Nanobody designs against ribosome-binding factor A

The target is ribosome-binding factor A from Spirochaetota: MPQSNVNPRKLRLAEAILHIVQSAIIFEVEHKDIHKTTFINRVEISDDKKYAKIFVVPGSSDIAKIENEIDALNKISGFFRKKIASEVKVRVVPELKFVFDAGYIKAESVLKTLNNLNNEDNPQ

The starting nanobody, numbered sequentially along its chain, is: DVQLVESGGGLVQPGGSLRLSCAASESISSIIILAWYRQGPGEQRELVAVITIGGIAFYADSVKGRFTISRDNAKNMVYLLMSNLRPEDTAVYYCNRHEGKPWGQGTQVTVSS

The predicted pose of the binder on its target:
Amino acid sequence: MPQSNVNPRKLRLAEAILHIVQSAIIFEVEHKDIHKTTFINRVEISDDKKYAKIFVVPGSSDIAKIENEIDALNKISGFFRKKIASEVKVRVVPELKFVFDAGYIKAESVLKTLNNLNNEDNPQ
Amino acid sequence: DVQLVESGGGLVQPGGSLRLSCAASESISSIIILAWYRQGPGEQRELVAVITIGGIAFYADSVKGRFTISRDNAKNMVYLLMSNLRPEDTAVYYCNRHEGKPWGQGTQVTVSS
Repeated sequence: MPQSNVNPRKLRLAEAILHIVQSAIIFEVEHKDIHKTTFINRVEISDDKKYAKIFVVPGSSDIAKIENEIDALNKISGFFRKKIASEVKVRVVPELKFVFDAGYIKAESVLKTLNNLNNEDNPQ
Repeated sequence: DVQLVESGGGLVQPGGSLRLSCAASESISSIIILAWYRQGPGEQRELVAVITIGGIAFYADSVKGRFTISRDNAKNMVYLLMSNLRPEDTAVYYCNRHEGKPWGQGTQVTVSS
């Protein structure tokens, strides 16, 4: 039933998920591939609230470490879903998908790749 | 590496307030996570508060509602405002960034009646 809170509820859920996941990464997660400095930039929730995409700014600029961190976060998504279930009053906790936020990643190797493409970027 | 120097510690009565300062040797504006830690007598060092590059703060349960972390990128400073202090807050307080950088000297906070 659409009420005055359709968009505000989705926004509040996204903010709650962001805070819960970020806090858990900082204070509770102990995993060799997940850094305490991992930063959640934003959360996008699907219209049916079944899915949440979590945009991650990793604590490392090393591409391989970033990929390992995202994989680790997704592998323990059940842990995060339990935290959300205990702290947020929702009927169904969204499925979580962690993705890296390319706009924030300071990756020297990515910059080198872009520079190489520019050097090789010639009209055929 | 940025060097972080803690200051502002002291002796305070229970219920009192104190503001700790952390001066950085170079710009902190691009540092994604800055944090305060503490180590009490005979205890392991524990994370107390975190502030992100976006200015969002996170706290350990033991200090939530009493402590406020902030960062001033223009002055290259990180602060910890401690209110309603308790004897169990007695510790050496450290400021650091993520990656296990060398710890500074810290600043002693003693809460004693």

All structures and binding effects described here are computed predictions, and none is an experimental measurement.

The first design makes p.Gly54Asn in the binder's CDR2, where the glycine has no consistent contact with the target. The variant is predicted to be a much better binder than the starting nanobody. The new asparagine only grazes the target's strand residues Phe39 and Asn41, too little to explain so large a gain. Replacing a flexible glycine may also steady the loop. This design becomes the parent, the one on which further changes are made.

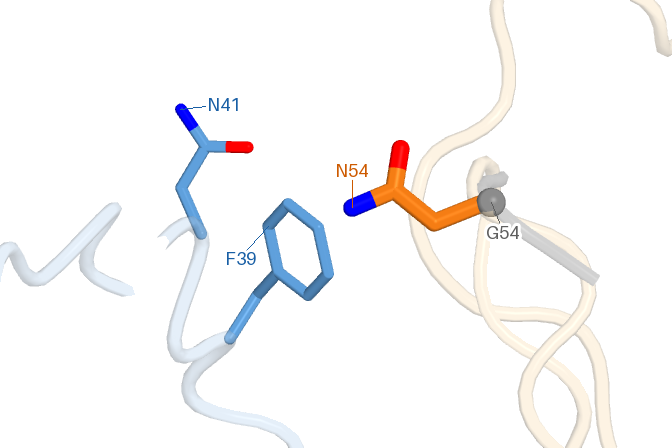
The p.Gly54Asn change near target Phe39 and Asn41, with the old binder laid onto the new pose, the old residue in gray, the new one in orange and target residues in blue. Here and below, any dashes link polar atoms that lie close in one sampled model; the text goes by what most predictions agree on, which may be fewer bonds.

Next is p.Phe58Asn, also in CDR2. The parent's phenylalanine lies across a target helix, touching His19, Gln22, Ser23 and Ile26. The predicted effect on binding, judged against the parent, is a large reduction. No reliable complex emerges, so there are no new contacts to read. A small polar amide probably cannot replace the broad nonpolar face of the ring.

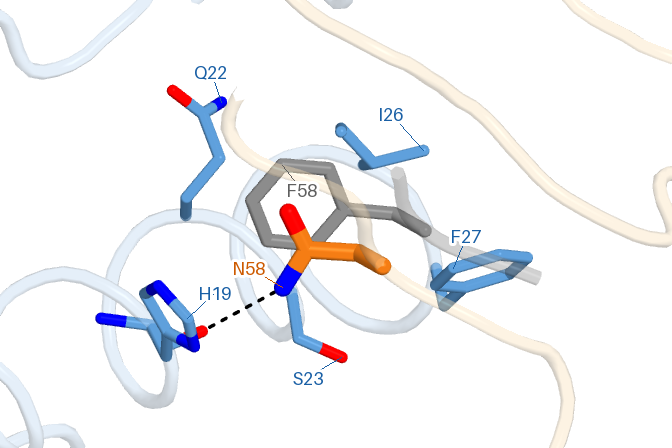
The p.Phe58Asn change with target His19, Gln22, Ser23, Ile26 and Phe27.

The change p.Phe58Ala trims the same helix-covering ring to a methyl group. Modelled recognition of the target is poorer than in the parent. Alanine touches target Ser23 and Phe27 but loses His19, Gln22 and Ile26. Elsewhere, binder Thr52, Ile56 and Glu99 pick up target Gln22, Leu18 and Thr37, respectively. The interface seems to resettle around the gap without making up for the ring.

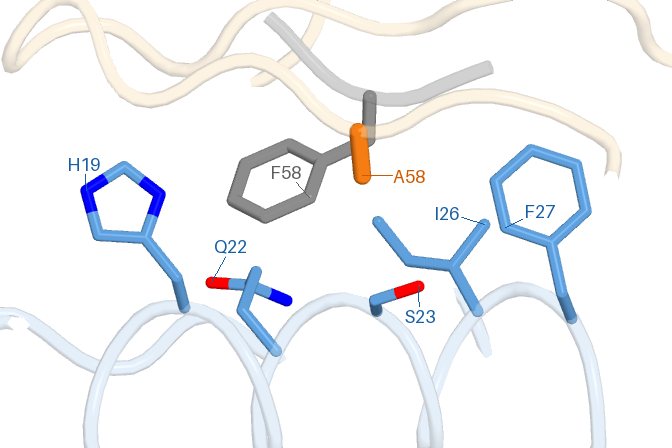
The p.Phe58Ala change with target His19, Gln22, Ser23, Ile26 and Phe27.

With p.Ile53Phe, a CDR2 isoleucine that rests on target Phe39 becomes aromatic. Next to the parent, this variant is predicted to bind far worse. Its placement on the target is uncertain. Two phenyl rings can pair well, but here the larger, stiffer side chain may not fit where isoleucine does.

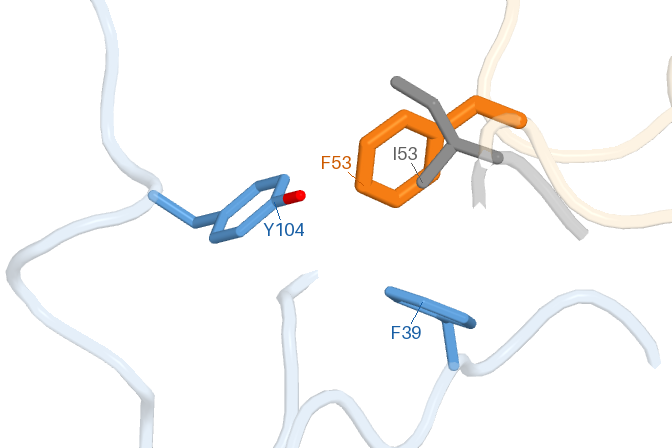
The p.Ile53Phe change with target Phe39 and Tyr104.

In p.Phe58Leu, an aliphatic side chain replaces the ring that spans target His19, Gln22, Ser23 and Ile26. The variant is computed to be a worse binder than the parent. Leucine keeps His19, Gln22 and Ser23 but misses Ile26, while binder Asn54 settles against target Phe39. Hydrophobicity alone appears insufficient without the reach and flat shape of the ring.

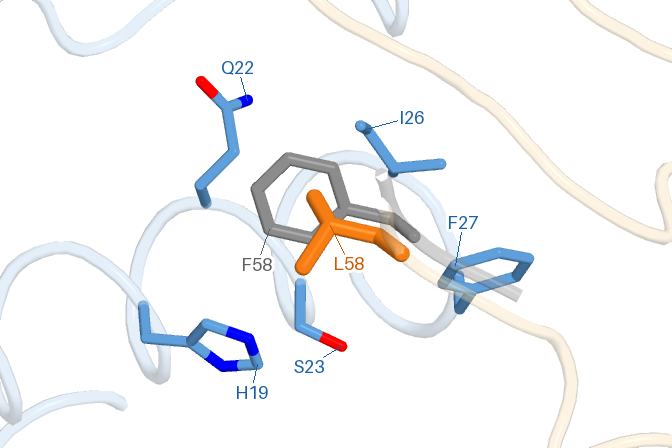
The p.Phe58Leu change with target His19, Gln22, Ser23, Ile26 and Phe27.

In CDR1, p.Ile33Pro replaces an isoleucine that, in the parent, touches Thr37 in a target loop as well as target Phe39. The predicted effect is a large drop in binding. Proline retains only Thr37, and binder Ile53 gains a contact with target Tyr104. Proline has a short reach, restricts the backbone and lacks an amide hydrogen, any of which could disturb how CDR1 meets the target.

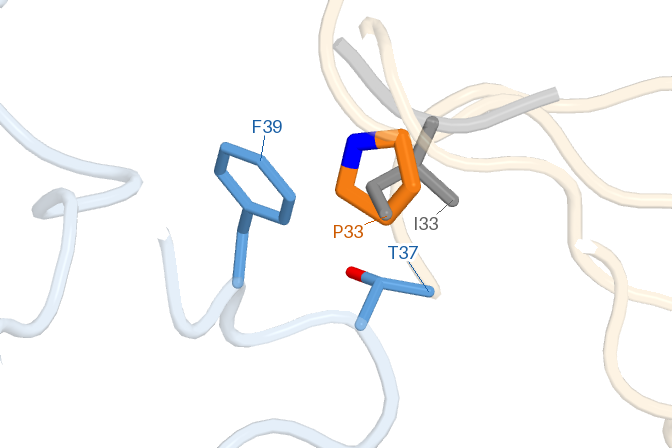
The p.Ile33Pro change with target Thr37 and Phe39.

The change p.Phe58Gly removes the whole side chain that covers the target helix from His19 to Ile26. Predicted recognition is much poorer than in the parent, and the binder finds no well-defined position. Glycine offers the helix no side chain to rest against and probably loosens the binder's own backbone too.

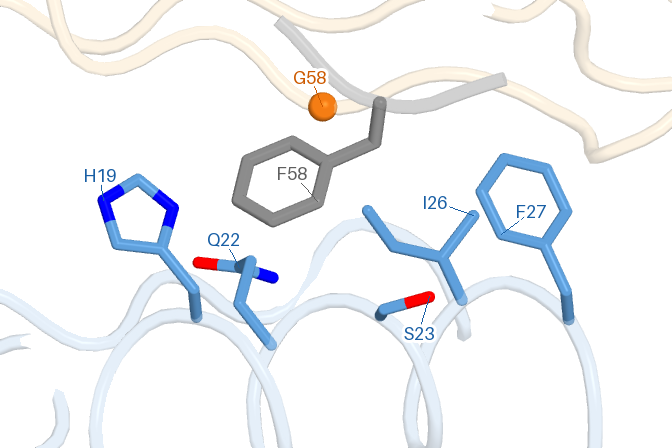
The p.Phe58Gly change with target His19, Gln22, Ser23, Ile26 and Phe27.

Next, p.Thr52Pro alters a CDR2 threonine that sits against target Phe39. Compared with the parent, the variant is expected to bind less well. Proline still touches Phe39, and binder Asn54 now leans on that ring too, so the contacts do not explain the decline. The threonine hydroxyl or its backbone geometry may help to shape the loop.

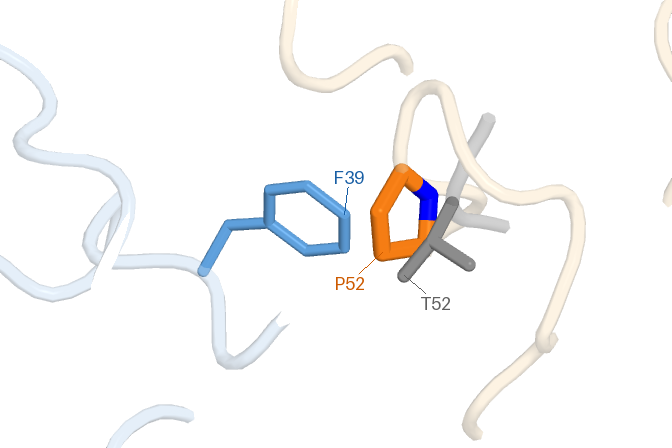
The p.Thr52Pro change with target Phe39.

The change p.Asn54Leu puts a nonpolar group of similar size in place of the amide that brushes target Phe39 and Asn41. The variant is a worse predicted binder than the parent. Leucine makes a firmer contact with Phe39, but the light touch on Asn41 is gone. This suggests that a polar amide suits the site, or the loop's shape, better than extra hydrophobic contact does.

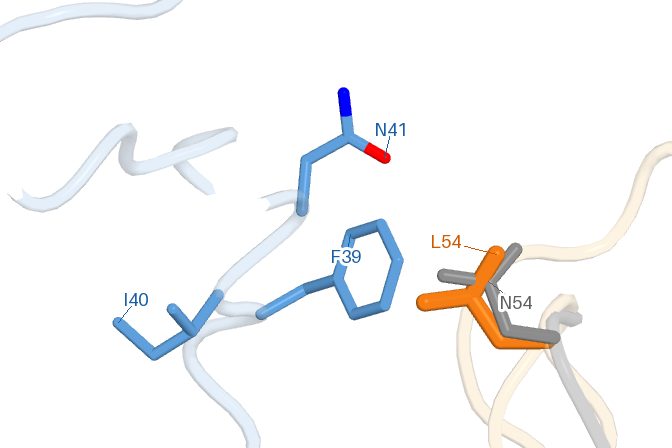
The p.Asn54Leu change with target Phe39, Ile40 and Asn41.

With p.Phe58Lys, a flexible, positively charged chain replaces the ring on target His19, Gln22, Ser23 and Ile26. The computed effect on binding is a large reduction, and no dependable binding arrangement is found. Lysine is long enough to reach, but this stretch of helix offers no acidic partner among those residues, and covering the charge is probably costly.

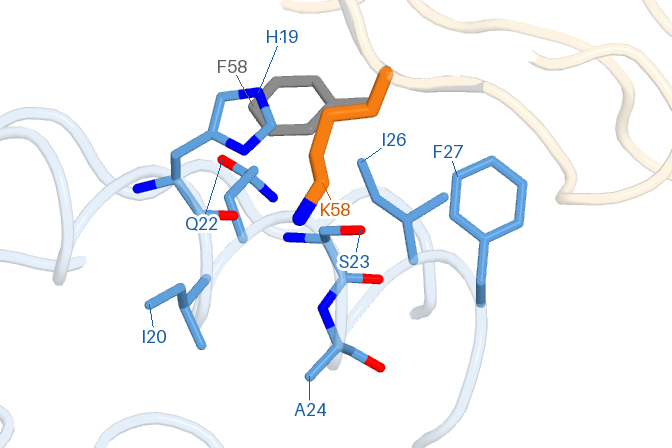
The p.Phe58Lys change, with the variant laid onto the parent's pose, beside target residues including His19, Gln22, Ser23, Ile26 and Phe27.

The change p.Val50Ile adds one carbon to a CDR2 valine that touches target Ile26. Modelled recognition is far poorer than in the parent. Isoleucine touches the same residue, and the contacts give no explanation. One possibility is that the space is already full, so that even a conservative enlargement pushes neighboring side chains out of place.

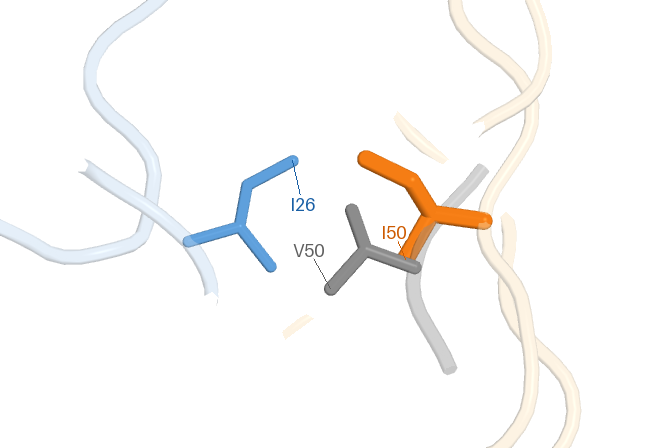
The p.Val50Ile change with target Ile26.

In p.Ile53Met, the branched side chain on target Phe39 becomes a longer, unbranched one. Next to the parent, the variant is predicted to bind worse. Methionine leaves Phe39 and reaches Tyr104 on a target helix instead. Together with the larger decline for phenylalanine, this suggests that the compact shape of isoleucine matters more than general hydrophobicity.

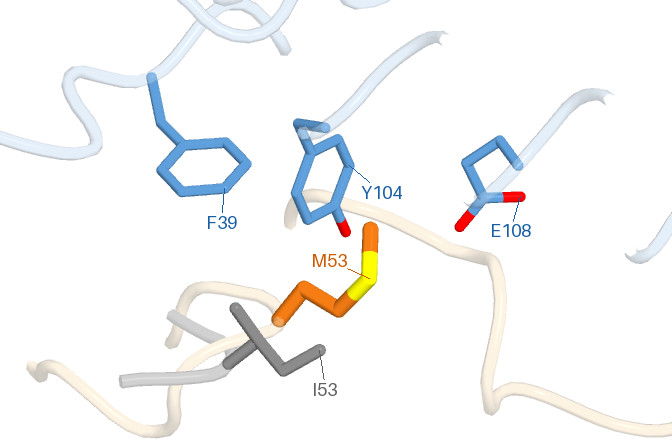
The p.Ile53Met change with target Phe39, Tyr104 and Glu108.

The change p.Asn54Asp keeps the shape of the residue skimming target Phe39 and Asn41 but gives it a negative charge. The variant is predicted to be a far worse binder than the parent, with no trustworthy placement on the target. Aspartate loses the side-chain hydrogen-bond donor and would bring a carboxylate close to an aromatic ring. Of the residues tried here, the neutral amide seems the best match.

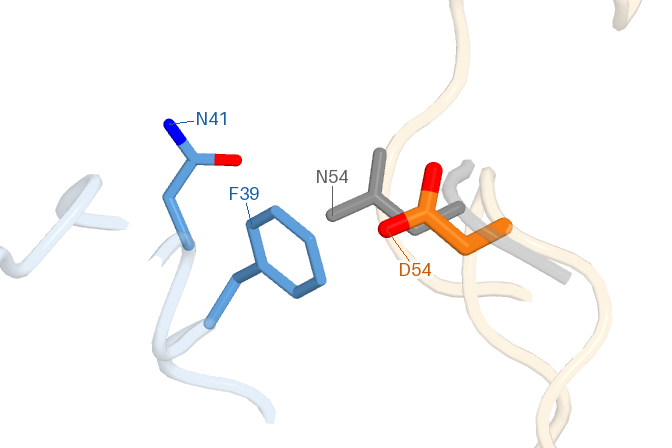
The p.Asn54Asp change with target Phe39 and Asn41.

Next is p.Ala57Gly, at a CDR2 alanine in only faint contact with target His19. The predicted effect on binding, judged against the parent, is an improvement. Glycine's contact with His19 is just as faint, while binder Asn54 sits more firmly on target Phe39. That contact also appears in designs that fare worse, so it is not a sufficient explanation. Added backbone freedom may let CDR2 seat more comfortably. This design becomes the parent, carrying Asn54 and Gly57.

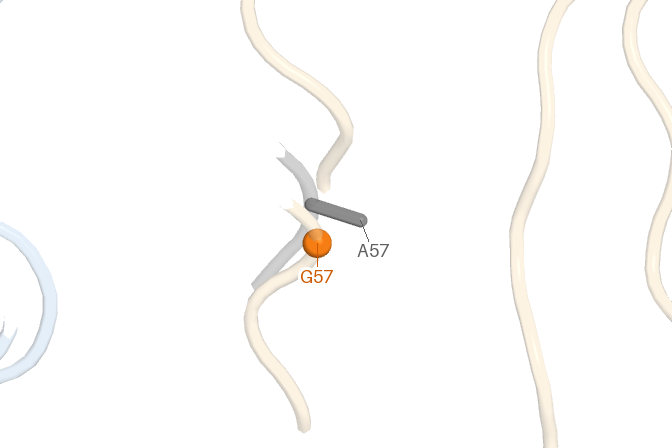
The p.Ala57Gly change, with no target residue close enough to be drawn.

On this parent, p.Phe58Leu again replaces the ring covering target His19, Gln22, Ser23 and Ile26. Predicted recognition is poorer than in the parent. Leucine once more holds His19, Gln22 and Ser23 and loses Ile26. Binder His98 gains a hydrogen bond to the backbone of target Lys36, and binder Glu99 meets target Thr37, but these CDR3 contacts apparently do not compensate. The preference for the ring holds with either alanine or glycine beside it.

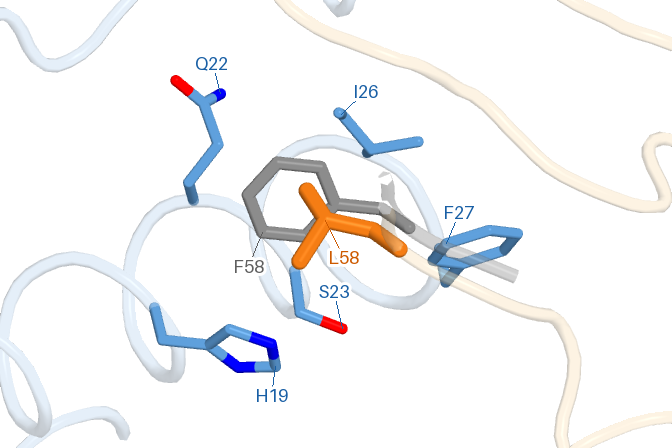
The p.Phe58Leu change in the Gly57 background, with target His19, Gln22, Ser23, Ile26 and Phe27.

The change p.Thr52Ile swaps the hydroxyl of the threonine on target Phe39 for an ethyl group. Relative to the parent, the variant is expected to bind much worse. Isoleucine keeps the Phe39 contact, but binder Asn54 loses its own, which hints at crowding around the ring. Both isoleucine and proline lack the hydroxyl, so a small polar residue may be needed to keep CDR2 in shape.

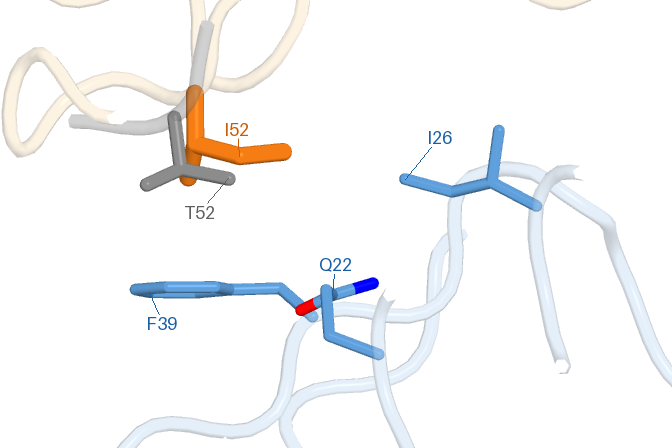
The p.Thr52Ile change with target Gln22, Ile26 and Phe39.

With p.Phe58Val, a short branched side chain replaces the ring on target His19, Gln22, Ser23 and Ile26. The variant is computed to be a much worse binder than the parent. Valine touches Gln22, Ser23 and Phe27, giving up His19 and Ile26. Binder Ile56 gains target Leu18 and His19, and binder Ile53 gains target Tyr104, suggesting a shifted fit. Size is probably not the whole reason, since the smaller alanine costs less, although on an earlier parent.

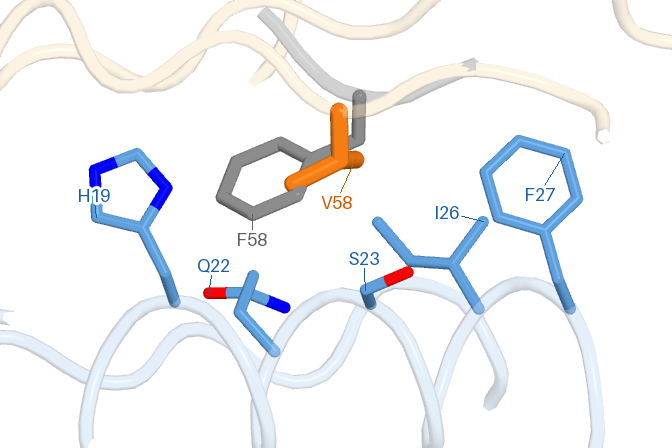
The p.Phe58Val change with target His19, Gln22, Ser23, Ile26 and Phe27.

In CDR1, p.Ile33Gln puts a longer, polar side chain in place of the isoleucine that now touches only target Thr37. The predicted effect on binding is a large improvement. Glutamine keeps that contact and adds a hydrogen bond to the Thr37 backbone. The backbone of binder Gly57 also forms a hydrogen bond to target His19, and binder His98 comes against target Ile26 and Lys36. The loop's backbone offers a polar partner that neither isoleucine nor proline can engage with its side chain, and anchoring there may draw the wider interface together. This design becomes the parent.

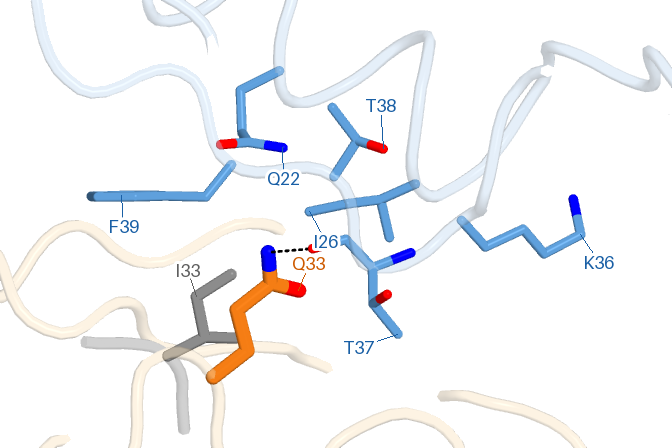
The p.Ile33Gln change with target Gln22, Ile26, Lys36, Thr37, Thr38 and Phe39.

The change p.Phe58Tyr adds a hydroxyl to the ring lying on target His19, Gln22, Ser23 and Ile26. Predicted recognition is about equal to that of the parent. Tyrosine preserves the same contacts, and its hydroxyl finds no evident hydrogen-bond partner on the target. The shared aromatic ring seems to be what counts. The parent keeps its phenylalanine.

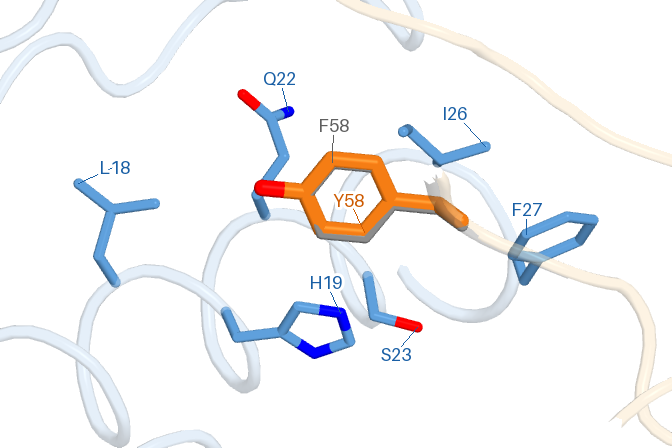
The p.Phe58Tyr change with target Leu18, His19, Gln22, Ser23, Ile26 and Phe27.

The best design overall combines p.Ile33Gln, p.Gly54Asn and p.Ala57Gly. It is predicted to bind far better than the starting nanobody, and its interface is modelled with confidence.

Its sequence is: DVQLVESGGGLVQPGGSLRLSCAASESISSIIQLAWYRQGPGEQRELVAVITINGIGFYADSVKGRFTISRDNAKNMVYLLMSNLRPEDTAVYYCNRHEGKPWGQGTQVTVSS

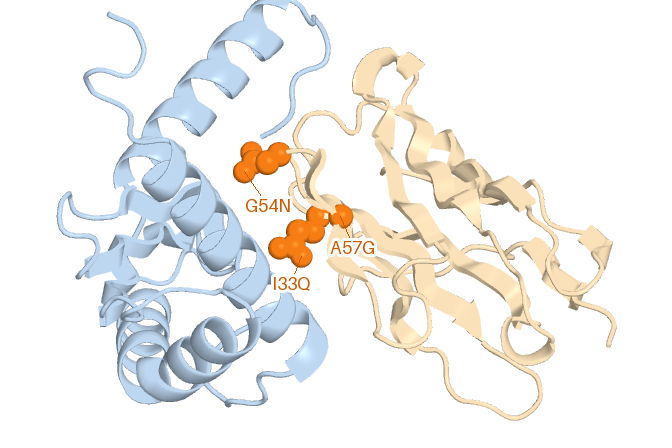
The whole final complex, with the target in pale blue, the binder in pale orange and the side chains that differ from the start as orange spheres.

On the target helix running through His19, Gln22, Ser23 and Ile26, the predictions favor an aromatic ring at binder position 58, either phenylalanine or tyrosine. Every nonaromatic replacement tried is disfavored. Next to it they favor glycine at 57, whose backbone bonds to target His19 in the final design, and valine over isoleucine at 50, against target Ile26. The binder's framework residues Leu47 and Ala60 meet target Phe27, though neither is varied here.

Around target Phe39, the predictions favor a close-fitting group of binder residues: threonine at 52, isoleucine at 53 and the neutral amide of asparagine at 54, alongside the unvaried Ile32. At the target's Lys36 and Thr37 loop, which binder His98 and Glu99 also contact, they favor glutamine at binder position 33, able to hydrogen-bond to the backbone. The changes to avoid, by these predictions, are proline at 33 or 52, charge such as aspartate at 54 or lysine at 58, and added hydrophobic bulk or reach at 50 and at 52 through 54.